Designing a minibinder against a DUF2513 domain-containing protein

The target, a DUF2513 domain-containing protein from the Bacillus subtilis group: MQRDMDLIRKLLIGIVDRDFSSIYNEYSREVIDYHMDLLEQEGYIEYTFKTKSGSTIKGLTWKGHDFLEVIKKDTFWEKIKPELKKHTIPLSFEIIVPFIKEIIARQFSQEK

The starting minibinder, 77 residues long: NRRERNFLILLPADISPEGLREAREATRRSGLVDDAQLEELFRAIERALAAAAPDVPMLTFDVFVDEDGNLTVDVRQ

Predicted starting complex, target first:
């Protein structure tokens, strides 16, 4: 299954906003479960428990909050997303977050 | 430093009675809520499942337990 970075961002936002309903209307359960598994594997989210029928999410980890912080602003996201795809950046926190911060510093913050 | 507890429960709107029992037991074992809170929570969940619109695939339950132990359940669909 191909990684969808828009869905990754929407899932992190949905946990903070406490609402997944629009995501389940846009994406299949299988696609959402795949991406939630990626987020858990990489240490961005924490479950209290998972069952075959449902799940309970405790919230974002500190890595999840830091990752969301650099991708949540729409204007930043539209510039970051193509660079992640172009360079095939892994989802791991130690790689993707510094990569994004460098993009932001180069393109948005350094003029100040 | 939070004193409150927040968690999200995600359940399919067409969850089977067996699946709902499994979810209830997993919630009980997790220790997130006491027995009275568990009963209140799953009463709210059952009511929401019964009222769910036919085209809704999943329900999200935003559960909040305040510092006094009061439970609030907000349903998103």
């Amino acid at each position: 299954m191909q990684r969808d970075m828009d869905l990754i961002r929407k899932l992190l936002i949905g946990i903070v906003d406490r609402d997944f309903s629009s995501i389940y209307n846009e994406y299949s359960r299988e696609v959402i479960d795949y991406h939630m598994d990626l987020l858990e594997q990489e240490g961005y989210i924490e479950y209290t428990f998972k069952t075959k029928s449902g799940s309970t999410i405790k919230g974002l980890t500190w890595k999840g909050h830091d990752f969301l912080e650099v991708i949540k602003k729409d204007t930043f996201w539209e510039k970051i997303k193509p660079e992640l795809k172009k360079h095939t950046i892994p989802l791991s926190f130690e790689i993707i977050v510094p990569f994004i911060k460098e993009i932001i510093a180069r393109q948005f913050s350094q003029e100040k | 430093n939070r004193r409150e507890r927040n968690f999200l429960i995600l359940l399919p709107a067409d969850i089977s009675p067996e699946g709902l029992r499994e979810a209830r037991e997993a919630t009980r074992r997790s220790g997130l809520v006491d027995d009275a809170q568990l009963e209140e929570l799953f009463r709210a969940i059952e009511r929401a499942l019964a009222a769910a619109a036919p085209d809704v695939p999943m329900l999200t339950f935003d559960v909040f337990v305040d510092e006094d132990g009061n439970l609030t359940v907000d349903v998103r669909q």

The binder's first strand pairs with a target strand, with backbone hydrogen bonds from binder L8 to target I57 and binder L10 to target S55. On one side, the binder's first helix covers target F49 and T51. On the other, its sheet meets target R18, D19, F20 and Y24. All structures and outcomes here are computed, and none has been confirmed by experiment.

Design 1. My read on F7E with D62E is a predicted loss in affinity. In the first strand, E7 gains a hydrogen bond to target T48 but lacks the backbone bond F7 made to target R18. In the second strand, E62 still touches that arginine but loses the salt bridge D62 made. Either change could be responsible, and the starting design stays.

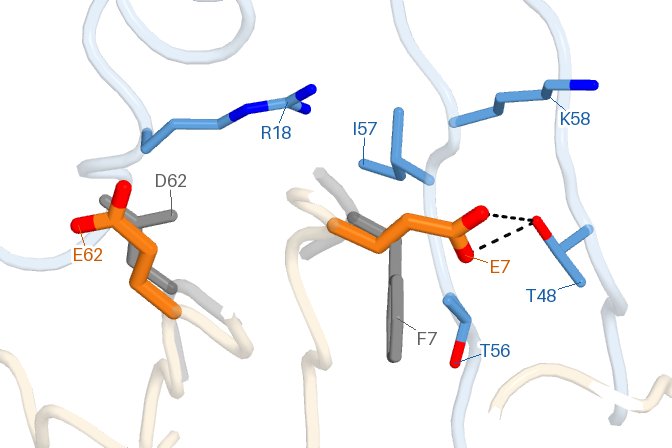
F7E and D62E near target R18, T48, T56 and K58, with old side chains gray, new ones orange and target residues blue. Only one of the repeated predictions is pictured each time, with dashes for its possible hydrogen bonds; some don't hold up in repeat predictions, and the text doesn't count them.

Design 2. The modelled verdict on T27N is improved binding, making this the best design so far. This first-helix position keeps its contact with target F49 and adds a hydrogen bond to target T56. I suspect the longer side chain fits better against the target strand, though the bond itself need not be the reason.

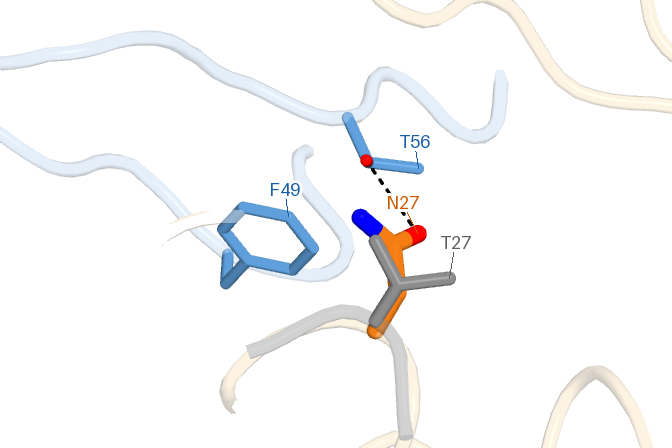
T27N with target F49 and T56.

Design 3. By the model's reckoning, the N6Y, L8Q, I9L variant binds far more weakly than the best design so far. Along the first strand, Y6 reaches target R18 and L9 adds target F49. Q8 keeps the strand pairing but gives up leucine's packing against target I15 and R18, and binder F7 and D62 lose their bonds to R18. A polar amide may suit that partly hydrophobic spot poorly, but it is not tested alone.

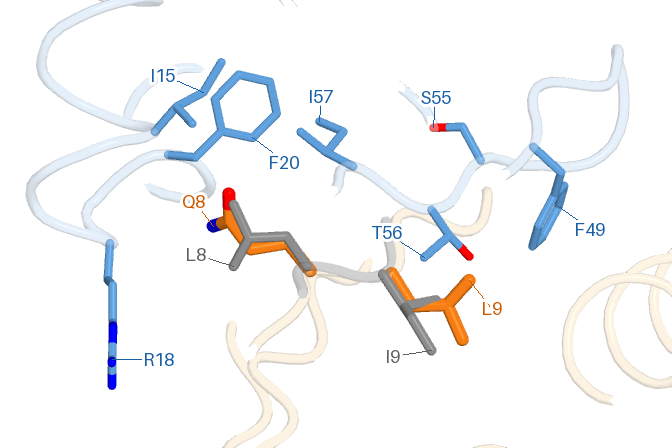
L8Q and I9L with target I15, R18, F49 and T56.

Design 4. I read N6M, F7Y and R76W together as a large predicted drop in affinity. M6 only grazes the target, and Y7 stays on target T56 but loses the backbone bond to R18. In the third strand, W76 trades contact with target D19 for a hydrogen bond to the R18 backbone. Binder L8 also slips off target I15. The blame cannot be divided.

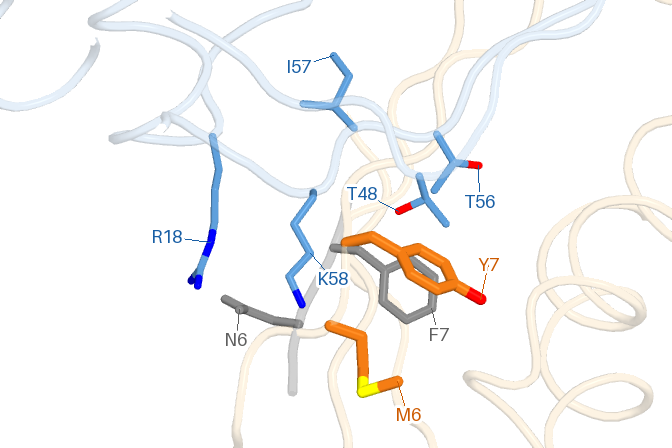
F7Y and N6M with target R18, T56 and K58.

Design 5. For L8W, the computed verdict is much weaker binding. Tryptophan keeps leucine's contacts and adds packing on target D19, F20 and I57, yet binder F7 loses its bond to target R18 and binder R76 leaves target D19. My inference is that the big ring displaces its neighbours, so touching more does not mean fitting better.

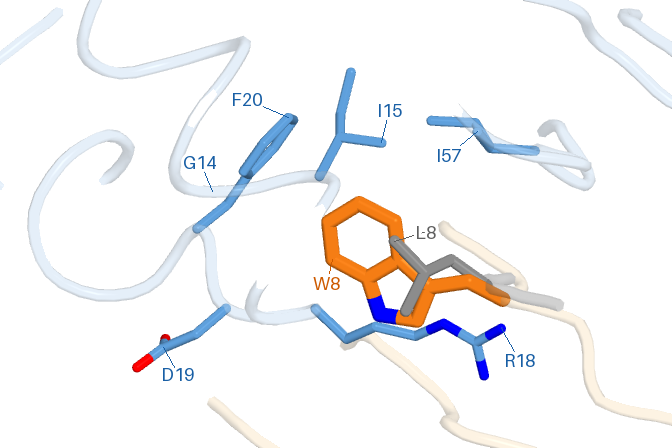
L8W with target I15, R18, D19, F20 and I57.

Design 6. The model makes F7H a far weaker binder than the best design so far. Histidine retains the contacts with target R18 and T56 and adds a hydrogen bond to T48. Nearby, binder L8 shifts from target I15 to I57, and binder N27 loses its hydrogen bond. These small changes hardly explain so large a loss, though phenylalanine's nonpolar ring may seat the strand better.

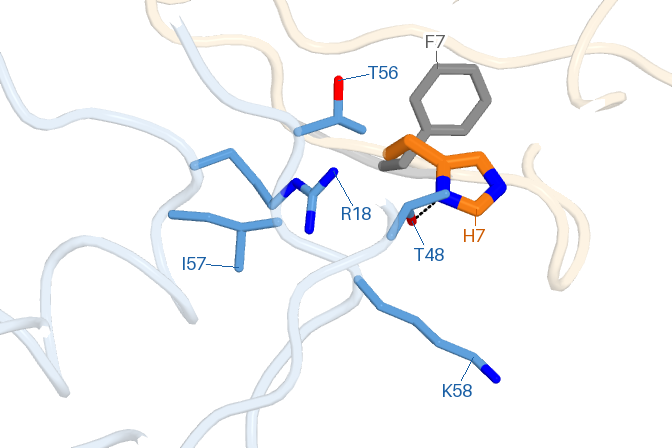
F7H with target R18, T48 and T56.

Design 7. My read on N6R with I15S is a predicted gain in affinity, and both are carried forward. N6 only brushed the target, whereas R6 lies against target R18 despite their like charges. In the loop after the first strand, binder S15 gives up isoleucine's contact with target S53, as does binder P12. Arginines can stack, which might help, but the contacts offer no clear explanation and neither substitution is isolated.

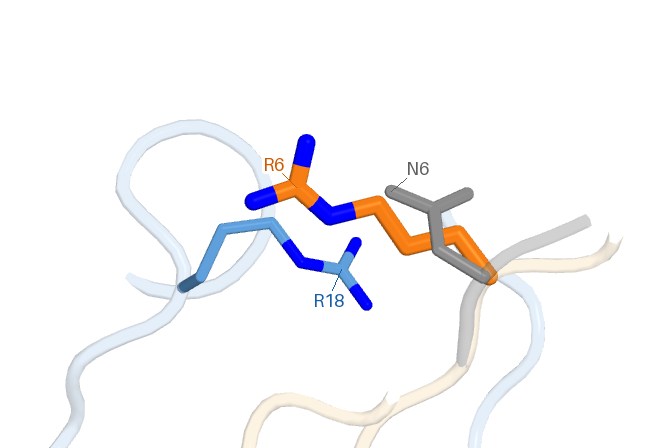
N6R with target R18.

Design 8. With L8H, I9V and R76S, modelled binding worsens. H8 and S76 form hydrogen bonds to the target backbone at I15 and S21 respectively, while the shorter V9 nearly loses touch with target T56. Binder L8's packing on target R18 is gone, along with the bonds from F7 and D62. The new polar contacts apparently do not compensate.

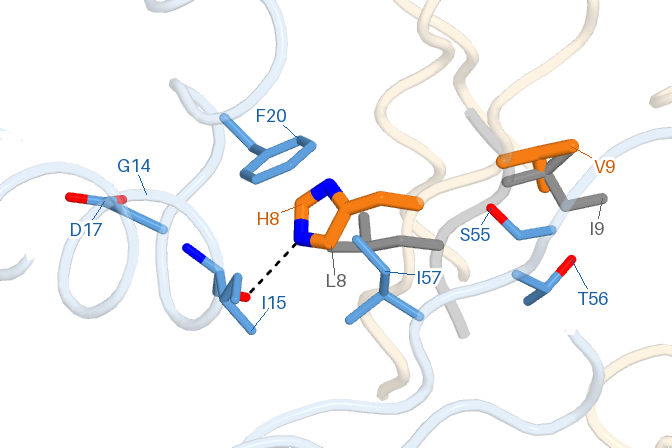
L8H and I9V with target I15, F20, S55 and T56.

Design 9. By the model's reckoning, L8Y, A26M and N27W give a far weaker binder than the best design so far. Y8 leaves target I15 and hydrogen-bonds to the backbone of D19 and F20. On the helix, M26 adds target T51, and W27 packs against target T56 in place of a hydrogen bond. All three are bulkier, and the L8W result makes crowding at position 8 a plausible suspect.

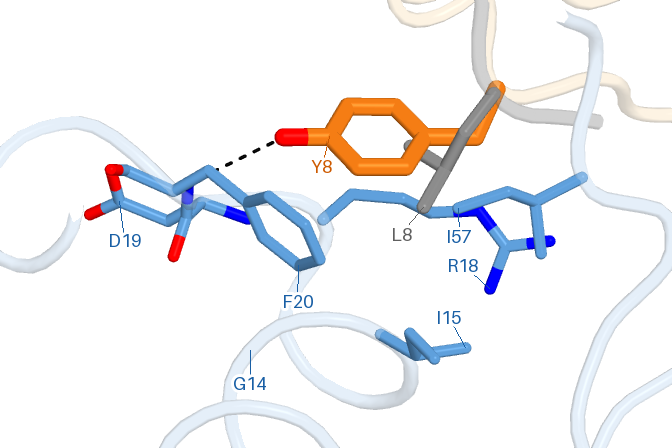
L8Y with target I15, R18, D19 and F20.

Design 10. I read F7L with E22I as a predicted loss in affinity. L7 preserves phenylalanine's contacts with target R18 and T56. On the helix, E22 had been hydrogen-bonding to target S53, which isoleucine cannot do, and I22 scarcely reaches the target. Binder L32 also leaves target T48. The cost could lie in the missing ring, the missing bond or both.

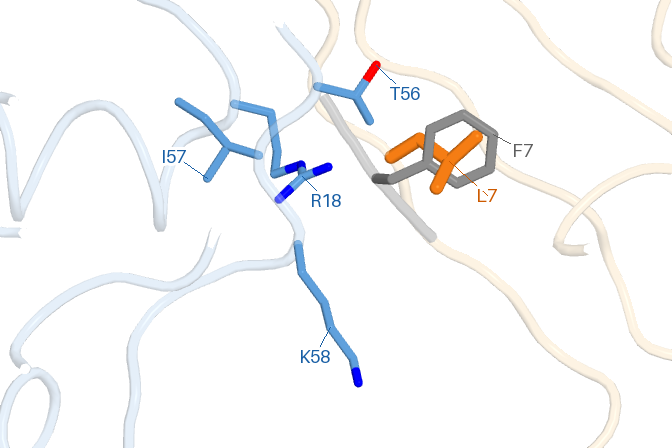
F7L with target R18, T56, I57 and K58.

Design 11. The computed verdict on I9Q with Q77S is much weaker binding. Q9 replaces packing on target T56 with hydrogen bonds to T56 and the S55 backbone, while binder R6 leaves target R18 and N27 loses its bond. Terminal position 77 is marginal either way, so I suspect the polar substitution in the paired strand.

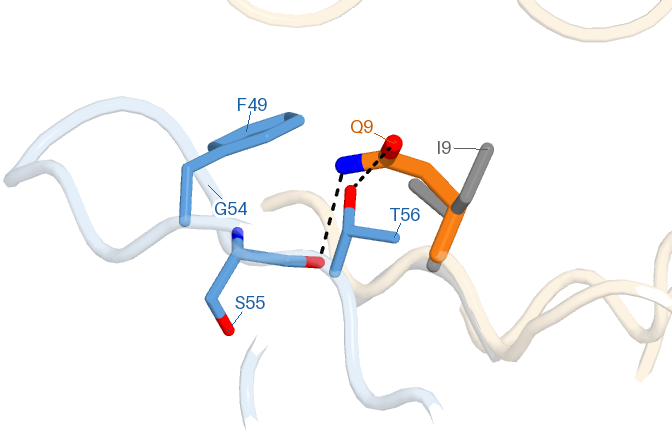
I9Q with target S55 and T56.

Design 12. The model puts L10K, M58Q and R76Y far below the best design so far for binding, and cannot place this variant reliably. Previously, binder L10 rested on target F20 and I57, M58 in the second strand on target Y24 and R29, and R76 on target D19. Putting a charge on the hydrophobic F20 and I57 patch could be costly, but there are no trustworthy new contacts to check.

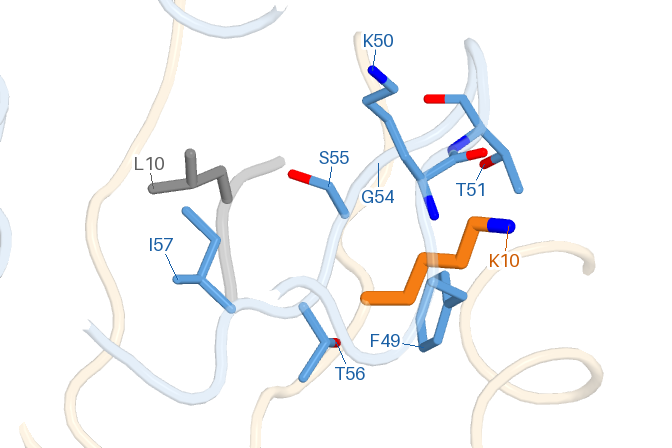
L10K, laid onto the earlier design's pose, with target S55, T56 and I57.

Design 13. My read on A23I, A26L and A53S is a predicted gain in affinity, so all three are kept. On the helix, A23 hardly reached the target, whereas I23 packs against target F49, S53 and G54. L26 stays on F49, and binder E22 picks up target T51. The binder's own S53, in a loop, makes no lasting contact. Fuller packing by the helix is a reasonable guess, but no single substitution can claim the gain.

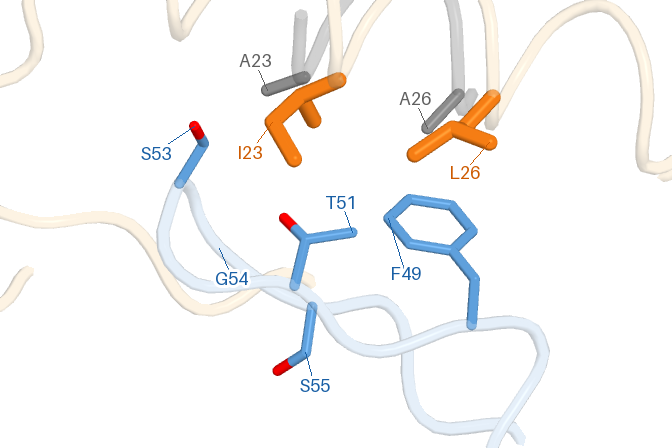
A23I and A26L with target F49, T51, S53 and G54.

Design 14. For F7W with I9Y, modelled binding is much worse. Both larger rings still sit on target T56, and W7 retains the backbone bond to target R18. The only contact lost is binder N27's hydrogen bond to T56. Crowding around that threonine is possible, but the contacts do not account for the size of the drop.

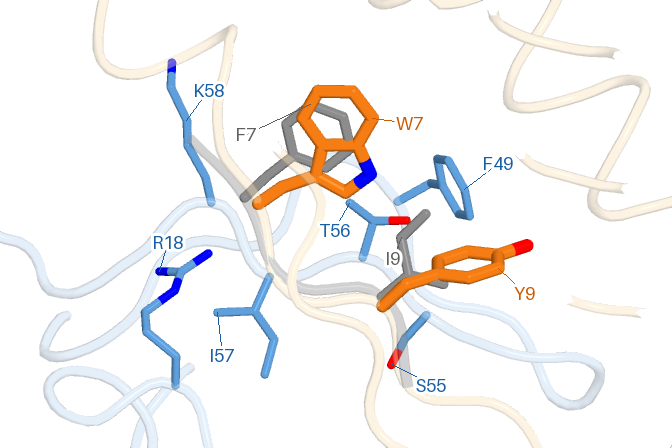
F7W and I9Y with target R18, F49 and T56.

Design 15. By the model's reckoning, L26A with M58F binds about as well as the best design so far, which stays. Alanine still touches target F49, and F58 adds target I32 to methionine's contacts. Binder D14 gains a salt bridge to target R29, while binder E22 and R76 lose target T51 and D19. Both positions may be tolerant, or the effects may cancel.

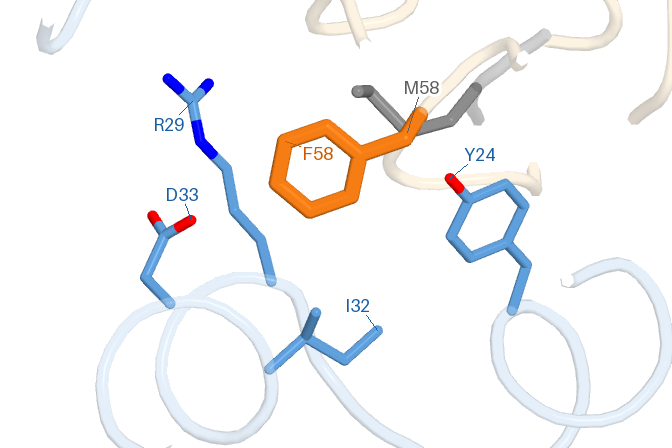
M58F with target Y24, R29 and I32.

Design 16. I read I23N as no real change in predicted affinity, and isoleucine stays. Asparagine gives up target F49 but keeps G54 and hydrogen-bonds to target S53, including its backbone. Beside this polar loop, hydrogen bonding seems able to stand in for hydrophobic packing.

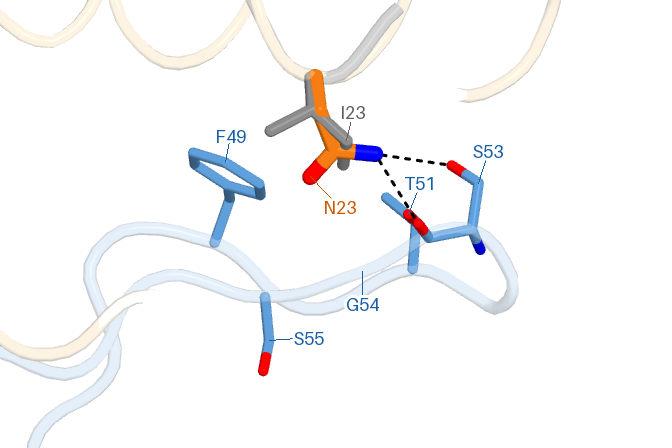
I23N with target F49, S53 and G54.

Design 17. With N27L, computed binding holds steady, and asparagine stays. Leucine keeps target F49 but cannot hydrogen-bond to target T56, and binder I9 also loses touch with T56. So that bond looks dispensable. Asparagine and leucine have similar shapes, suggesting that fit matters more here than polarity.

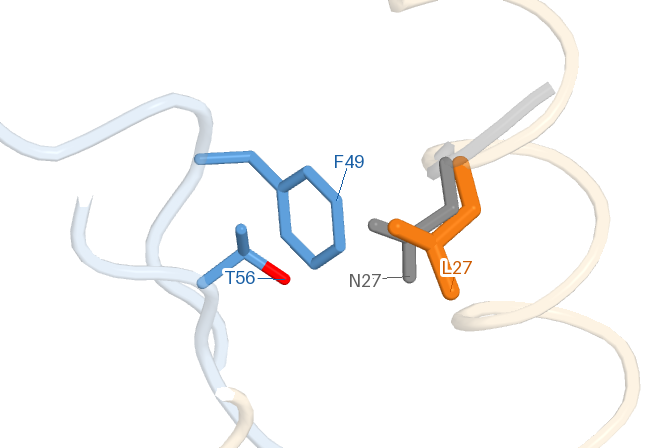
N27L with target F49 and T56.

The best design overall is design 13, carrying N6R, I15S, A23I, A26L, T27N and A53S. It has a confidently modelled interface and is predicted to bind far better than the start.

Its sequence: NRRERRFLILLPADSSPEGLREIRELNRRSGLVDDAQLEELFRAIERALAAASPDVPMLTFDVFVDEDGNLTVDVRQ

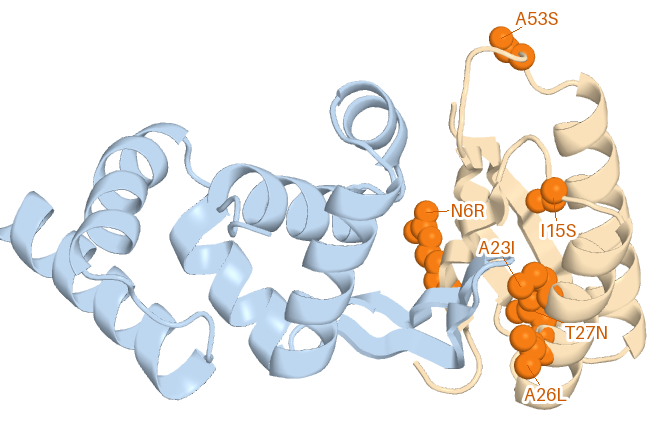
The whole final complex, with the target pale blue, the binder pale orange and side chains that differ from the start as orange spheres.

Against this target, the predictions favor a binder strand paired with target S55 to I57 and carrying F7, L8, I9 and L10. Every design that alters one of these hydrophobic residues fares worse, although only F7H and L8W are tested alone. Avoid polar replacements and larger rings here, even when they add contacts. Around target R18, the favored designs keep the salt bridge from binder D62 and accept R6, whose benefit is inseparable from that of I15S.

On the helix facing target F49, the predictions favor a medium-sized side chain at binder position 27, either asparagine or leucine, over threonine. Isoleucine and asparagine serve equally at 23, and E22 is worth keeping near target S53, on weaker evidence. Position 26 appears to take leucine or alanine, and position 58, against target Y24, methionine or phenylalanine, though those alternatives are only tested together.